Researcher: The target is a ribbon-helix-helix CopG domain-containing protein from Bacillota: MRIRNNKVNVFLSDDEKFILKRASSKLNLSQSEYIRNLIVGYEIKIPEVKEEPKPKKEEYIIENIAKALEENIECLIKVKNKFHYLGYFEDERAIGTKIEYLKLQNTTLNKYIPIENDKDNAT

The starting binder is a nanobody, numbered sequentially along its chain: EVQLVESGGGLVQAGGFLRLSCELRGSTYGFRPMAWFRQAPGKEREFVAGMYFDGTYAEFVKGRFTISRDNAKSTVYLQMSSLKPEDTAIYFCARGNRRGDAFSESDMAYWGRGTQVTVSS

Computed backbone of the complex, before any changes:
Amino acid sequence: MRIRNNKVNVFLSDDEKFILKRASSKLNLSQSEYIRNLIVGYEIKIPEVKEEPKPKKEEYIIENIAKALEENIECLIKVKNKFHYLGYFEDERAIGTKIEYLKLQNTTLNKYIPIENDKDNAT
Amino acid sequence: EVQLVESGGGLVQAGGFLRLSCELRGSTYGFRPMAWFRQAPGKEREFVAGMYFDGTYAEFVKGRFTISRDNAKSTVYLQMSSLKPEDTAIYFCARGNRRGDAFSESDMAYWGRGTQVTVSS
């Protein structure tokens, strides 16, 4: 709609921003729509809960790539440990450097994965 | 509800050893960072060791402590050896709610109540 042409800026804490995002998403409302409904005192009837929403496709892809990267990091740690056992210390150091680089990339990817309750991770 | 239950603290002579345990309850997912922090009286809480892919250690404890994980028991251990009086503190177990080996205090979402470790001279 183009009839709304007044803007109000508010600063929110990180917690307030998280709550607003989660509450609006649960009701399939934009954050602006959610705030407007609260202002006018409109009672938002929450549909009977059926299933938790599935992650967006893009988030699922990034999460799967991050999981695959983690598996590769674990395998490389095993190879590094084998080099140590066999006395191949230059190769051990070199693979250790690669492992640290991959850990940084894994951290970067995980920034794009939504924070979840631990119960949601039982799968 | 996610809960972290520490155990294994106590009184020990300098040069001794202890094994701390942290049991995770209310979750079976093992793809989150787990860490040990400690706080001595009048001091700020400080990182000791973290576990995600492998052990990560603060410089002051490197070589003396070993962190490990038993996924079947949902438990993280801190094996402490060559203990010094300056290791006296309350030891807290912590768990992050984001994947990856980030172990800053702000990365931790869940905290145990802590277990007292006292090292006498």

Modeller: All structures and binding outcomes here are predictions, with no measurements behind them.

Researcher: What comes of giving the binder phenylalanine in place of Arg32 and tryptophan in place of Phe53? Arg32 grazes the target's Glu116, Asp118 and Asn121, while Phe53 rests against its Glu70, Ile73 and Lys103.

Modeller: The pair is predicted to be damaging, and no reliable pose emerges. Tryptophan may be too bulky for that helical surface, though either change could be responsible.

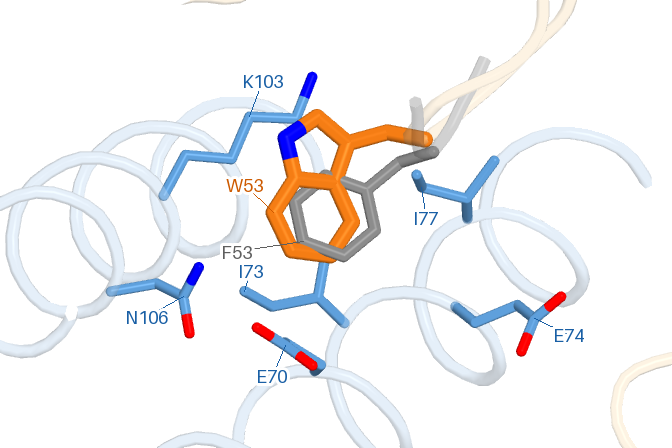
Tryptophan in place of Phe53 near target Glu70, Ile73 and Lys103, with the old side chain gray, the new orange and target residues blue. Throughout, dashed lines are the polar contacts of just the one model drawn; some don't hold up in repeat predictions, and the text doesn't count them.

Researcher: And serine in place of Arg32 with leucine in place of Phe53, from those same contacts?

Modeller: That is predicted to be tolerated, without gain, so the start remains the running best. Ser32 has no stable contact, and Leu53 keeps target Glu70 and Ile73. The pose shifts, adding hydrogen bonds from binder Tyr52 and Asn97 but losing those from Arg98, which may even out.

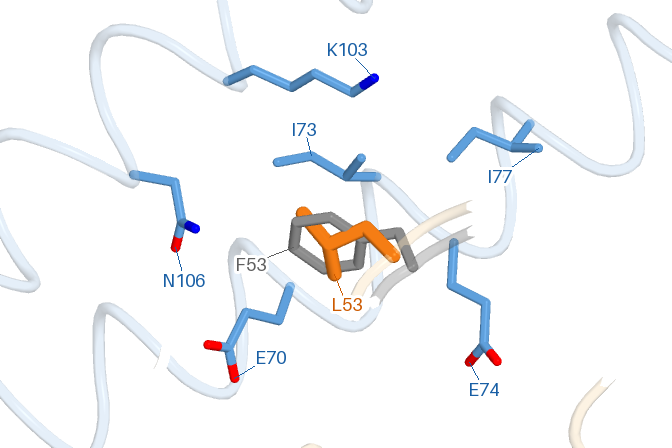
Leucine in place of Phe53 near target Glu70, Ile73 and Lys103.

Researcher: What about phenylalanine in place of Tyr29, which brushes target Asn121, and tyrosine in place of the lightly engaged Arg32?

Modeller: This variant is predicted to bind more weakly. It has no dependable pose, and such faint original contacts don't explain the loss.

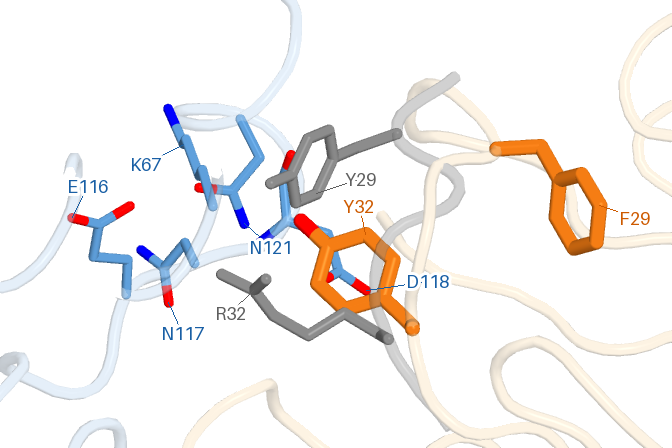
Phenylalanine in place of Tyr29 and tyrosine in place of Arg32, overlaid on the earlier pose near target Glu116, Asp118 and Asn121.

Researcher: Next is phenylalanine in place of both Tyr52 and Asp101. Tyr52 lies against target Glu70 and hydrogen-bonds to it; Asp101 just reaches target Lys103.

Modeller: The step is predicted to be advantageous and becomes the running best. Phe52 stays against target Glu70, and Phe101 settles onto Ile73, Lys103 and Asn106. Binder Phe53 shifts from target Ile73 and Lys103 toward Glu74. The ring at 101 plausibly suits isoleucine and lysine's hydrocarbon stem, but neither change is isolated.

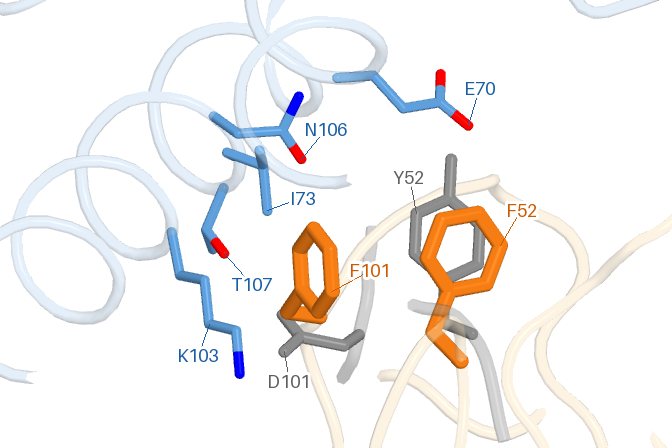
Phenylalanine in place of Tyr52 and Asp101 near target Glu70, Ile73 and Lys103.

Researcher: How about leucine in place of Tyr29 and valine in place of Arg98? Tyr29 skims the target's tail, from Asp120 to Thr123. Arg98 hydrogen-bonds to the target backbone at Asn110 and Ile113 and leans on Ile115.

Modeller: Predicted binding is much weaker, with no convincing pose. Valine's side chain cannot donate those hydrogen bonds, a likely cost, although Leu29 may contribute.

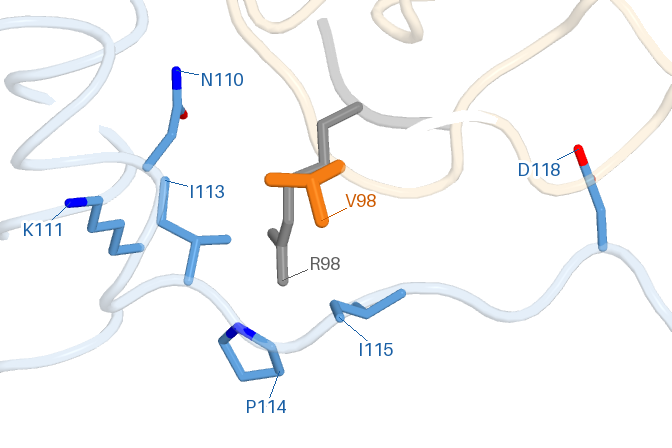
Valine in place of Arg98 near target Asn110, Ile113 and Ile115.

Researcher: And glutamate in place of Gly30 with tyrosine in place of Phe53? Gly30 makes a backbone hydrogen bond with target Asp120, and Phe53 now touches target Glu70, Glu74 and Ile77.

Modeller: This design is predicted to bind more tightly, and both changes carry forward. Glu30 has no lasting contact, while Tyr53 sits against target Glu70 and Glu74, hydrogen-bonding to Glu70. In the shifted pose, binder Gly26, Ser27 and Arg32 bond to the target backbone at Asn121, Lys119 and Glu116 respectively. That hold on the tail may explain the gain.

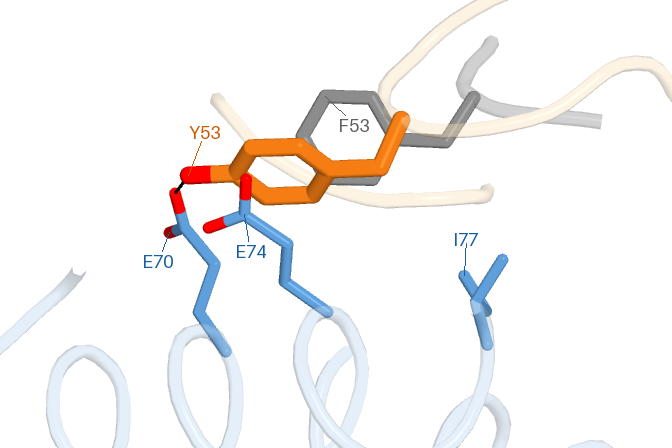
Tyrosine in place of Phe53 near target Glu70, Glu74 and Ile77.

Researcher: What of tyrosine in place of Gly100 and methionine in place of Phe101? Gly100 grazes target Asn106 and Asn110; Phe101 covers target Ile73 and Lys103.

Modeller: Together they are predicted to be severely damaging, leaving the pose uncertain. Tyrosine may crowd the loop, and flexible methionine may replace a flat ring poorly.

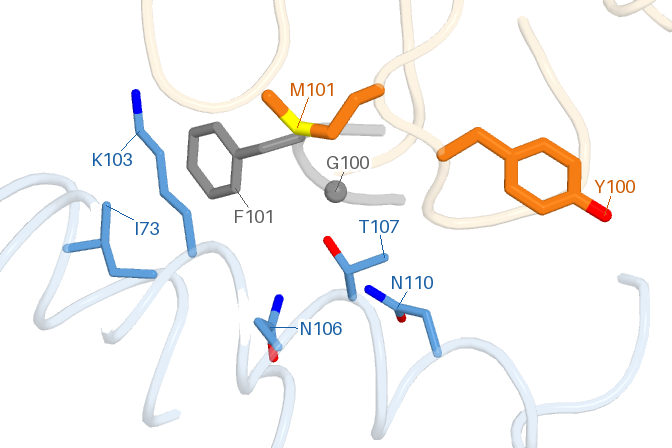
Tyrosine in place of Gly100 and methionine in place of Phe101 near target Ile73, Lys103 and Asn110.

Researcher: Consider leucine in place of both Phe31 and Tyr53. Phe31 has no consistent target contact, and Tyr53 meets target Glu70 and Glu74.

Modeller: Tighter binding is predicted, making this the running best. Leu31 likewise has no regular partner. Leu53 gives up the hydrogen bond but contacts target Ile73 alongside both glutamates. Binder Phe101 gains a backbone hydrogen bond to target Thr107, while binder Gly26 loses its own to Asn121. Leucine may fit this helix better, though Leu31 could act indirectly.

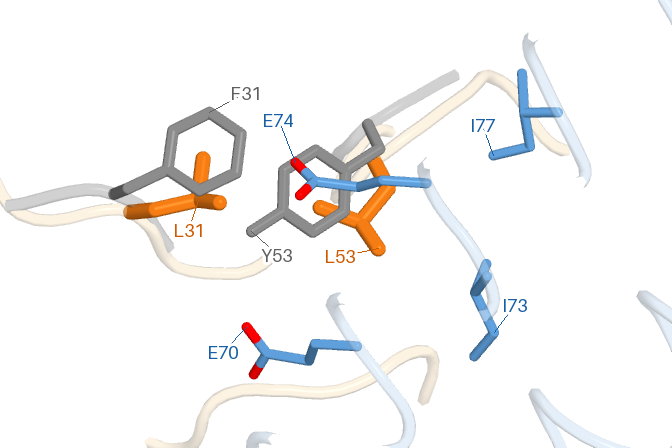
Leucine in place of Phe31 and Tyr53, with target Glu70, Ile73 and Glu74.

Researcher: What about glutamine in place of Arg32 and histidine in place of Arg98? Arg32 brushes target Glu116 and Asp118. Arg98 now bonds to the target backbone at Asn110, Lys111 and Ile113, lying against Lys111 and Ile115.

Modeller: The variant is predicted to bind far more weakly. Gln32 finds no steady partner, His98 retains only the Asn110 bond and Ile115 contact, and binder Ser27 releases the target's tail. Histidine probably lacks arginine's reach.

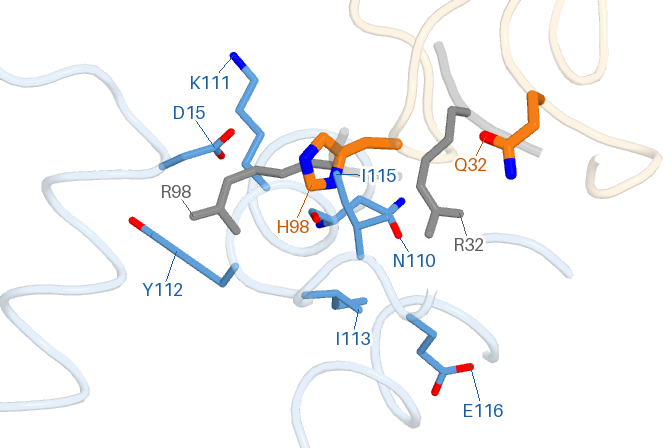
Glutamine in place of Arg32 and histidine in place of Arg98, with target Asn110, Ile115 and Glu116.

Researcher: And isoleucine in place of that same Arg98, with lysine in place of Ser27? Ser27 touches target Asp118 and hydrogen-bonds with Lys119 and Asn121.

Modeller: That is predicted to be damaging. Ile98 rests on target Asn110 and Ile115 without hydrogen bonds, Lys27 has no stable contact, and binder Thr28 loses its bonds to the tail. Nonpolar contact apparently cannot make up for these losses.

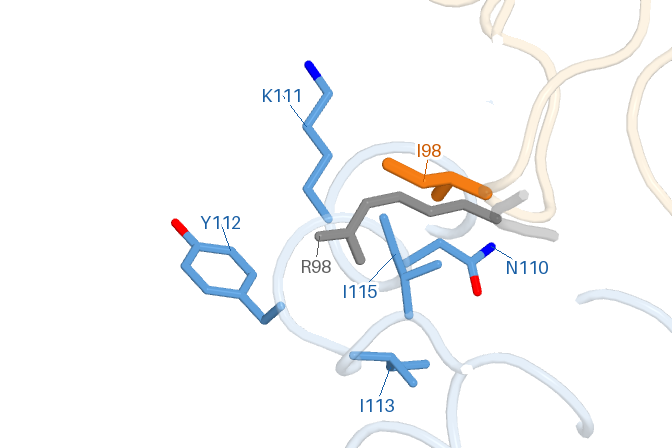
Isoleucine in place of Arg98 near target Asn110 and Ile115.

Researcher: How does phenylalanine fare in place of both Leu53 and Arg98? Leu53 contacts target Glu70, Ile73 and Glu74, while Arg98 holds the target backbone.

Modeller: Much weaker binding is predicted. Phe53 misses target Ile73, and Phe98 only skims Asn110. Binder Ser27 and Thr28 lose bonds to target Lys119, and binder Arg99 approaches the target's similarly charged Lys67. Losing arginine's hydrogen bonds is probably part of the cause.

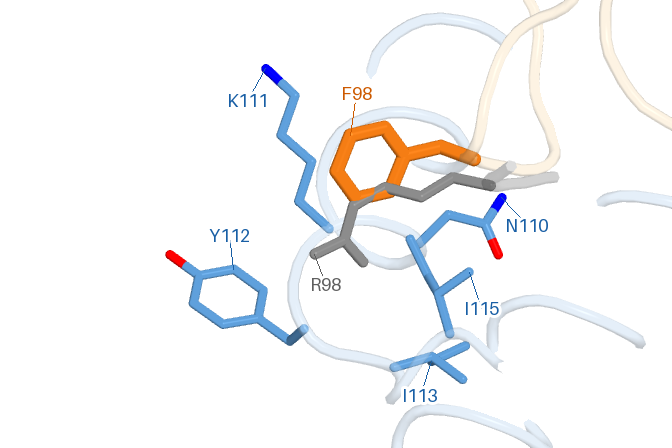
Phenylalanine in place of Arg98 near target Asn110, Lys111 and Ile113.

Researcher: Next is tryptophan in place of Ser27 and aspartate in place of Arg98, which hold the target's tail and its backbone around Lys111.

Modeller: This step is predicted to be highly damaging and yields no trustworthy pose. Aspartate likely suits backbone carbonyls poorly, and tryptophan may crowd the tail.

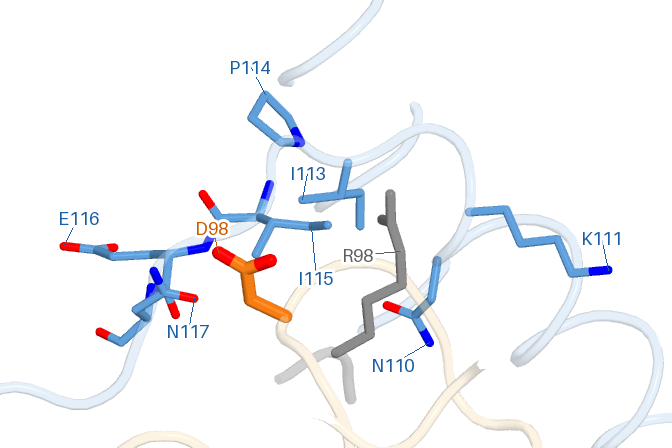
Aspartate in place of Arg98, overlaid on the earlier pose near target Asn110, Lys111 and Ile113.

Researcher: What of threonine in place of the tail-binding Ser27 and tryptophan in place of Arg99? Arg99 forms a salt bridge with target Glu70, and its backbone bonds to target Asn110.

Modeller: The design is predicted to bind much more weakly, and its placement is unresolved. Tryptophan cannot supply the salt bridge, which may matter, but threonine's effect is not separable.

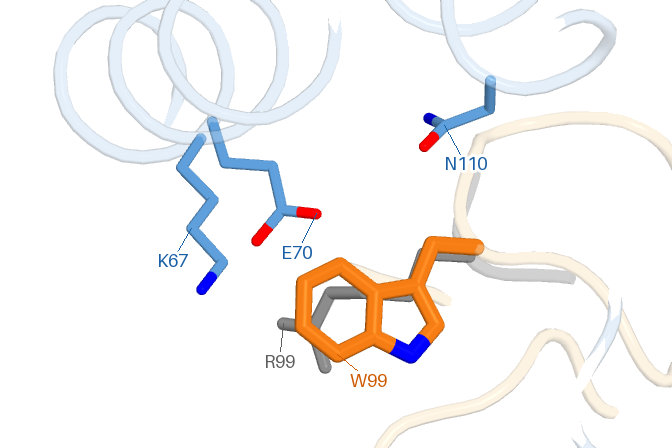
Tryptophan in place of Arg99, overlaid on the earlier pose near target Lys67, Glu70 and Asn110.

Researcher: And restoring tyrosine in place of Phe52 and aspartate in place of Phe101? Phe52 meets target Glu70; Phe101 covers target Ile73 and Lys103, its backbone bonding to Thr107.

Modeller: The reversal is predicted to be strongly damaging. Tyr52 regains its hydrogen bond to Glu70, and Asp101 keeps the Thr107 bond and forms a salt bridge with Lys103. However, position 101 leaves Ile73, and binder Ser27 loses the tail. Nonpolar coverage seems worth more here than added polar pairing.

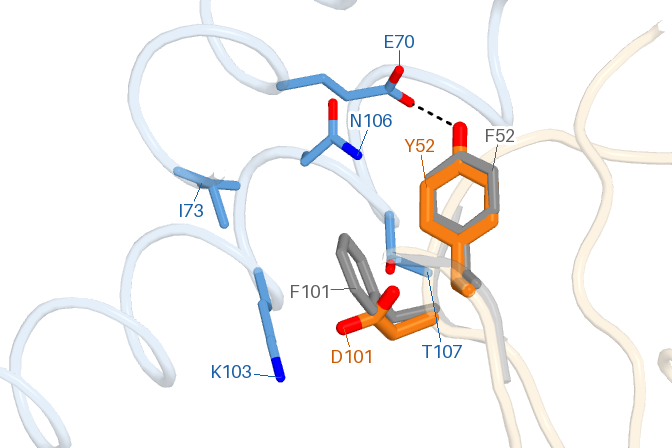
Tyrosine in place of Phe52 and aspartate in place of Phe101 near target Glu70, Ile73 and Lys103.

Researcher: How about alanine in place of Gly100 and glycine in place of Ala102? Both old residues graze target Thr107, and Gly100 also brushes Asn106 and Asn110.

Modeller: Predicted binding weakens sharply, with no reliable pose. Those light contacts don't account for it; perhaps moving the glycine alters the loop's shape.

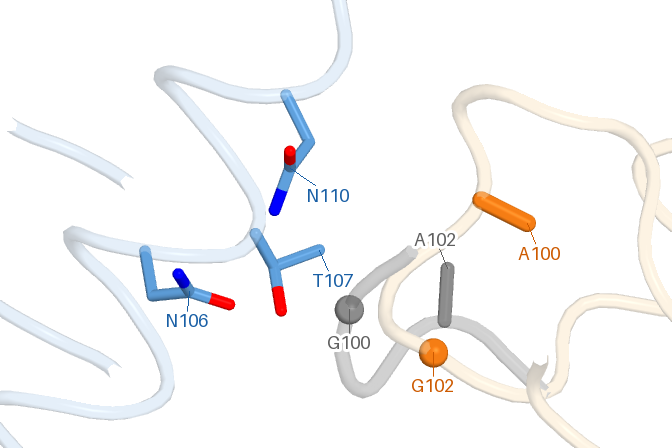
Alanine in place of Gly100 and glycine in place of Ala102, overlaid on the earlier pose near target Asn106, Thr107 and Asn110.

Researcher: Consider serine in place of Asn97 and leucine in place of Phe101. Asn97 touches target Ile115 and hydrogen-bonds to Asn117; Phe101 lies over target Ile73 and Lys103.

Modeller: The pair is predicted to be very damaging, and no clear pose results. Serine may be too short, or position 101 may need a ring rather than just hydrophobicity.

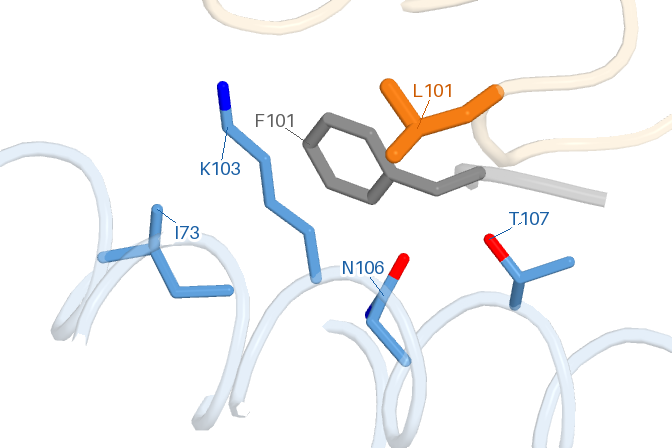
Leucine in place of Phe101 near target Ile73 and Lys103.

Researcher: What about tyrosine in place of Thr28, which hydrogen-bonds with target Lys119 and Asn121, and histidine in place of the backbone-binding Arg98?

Modeller: It is predicted to bind more weakly. Tyr28 has no lasting contact, and binder Ser27 loses its bond to Asn121. His98 still touches target Lys111 and Ile115 but bonds only to Asn110. Sparser hydrogen bonding at both sites is the likely reason.

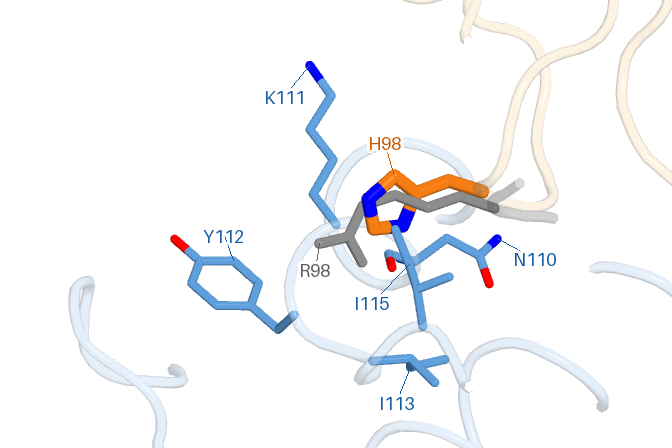
Histidine in place of Arg98 near target Asn110, Lys111 and Ile115.

Researcher: And phenylalanine in place of Leu53 with alanine in place of Gly100? Leu53 sits against target Glu70, Ile73 and Glu74; Gly100 skims target Asn106, Thr107 and Asn110.

Modeller: That is predicted to be severely damaging, without a dependable pose. Earlier designs accommodate Phe53, so suspicion falls on losing glycine, though that change never appears alone.

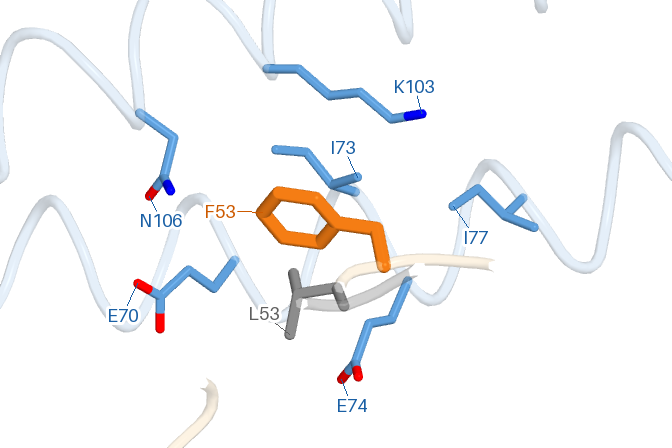
Phenylalanine in place of Leu53 near target Glu70, Ile73 and Glu74.

Researcher: Which design is best overall?

Modeller: The one carrying Glu30, Leu31, Phe52, Leu53 and Phe101. It is predicted to bind far more tightly than the start, with moderate confidence in its interface: EVQLVESGGGLVQAGGFLRLSCELRGSTYELRPMAWFRQAPGKEREFVAGMFLDGTYAEFVKGRFTISRDNAKSTVYLQMSSLKPEDTAIYFCARGNRRGFAFSESDMAYWGRGTQVTVSS

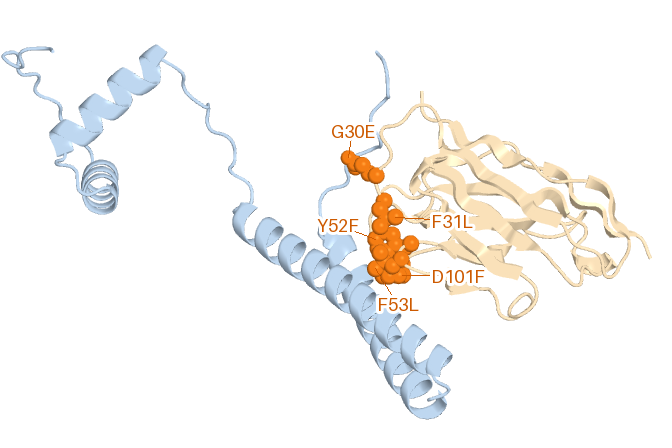
The whole final complex, with the target pale blue, the binder pale orange and side chains that differ from the start as orange spheres.

Researcher: What does this target want from a binder?

Modeller: On the target's helices, the predictions favor nonpolar binder side chains: Phe52 against Glu70, Leu53 against Glu70, Ile73 and Glu74, and aromatic Phe101 over Ile73 and Lys103. Salt bridges flank them, from binder Asp54 to target Lys103 and binder Arg99 to target Glu70.

Toward the target's tail, they favor hydrogen bonding. Binder Arg98 offers a long donor to the backbone at Asn110, Lys111 and Ile113. The binder's small, polar Ser27 and Thr28 hold target Lys119 and Asn121, its Asn97 bonds to Asn117, and its Arg95 pairs with Asp118.

Because the changes come in pairs, single-position preferences remain inferences. Still, the predictions favor keeping Arg98, Arg99 and the flexible Gly100, and avoiding bulky side chains at binder positions 27 and 28 or the loss of the ring at 101.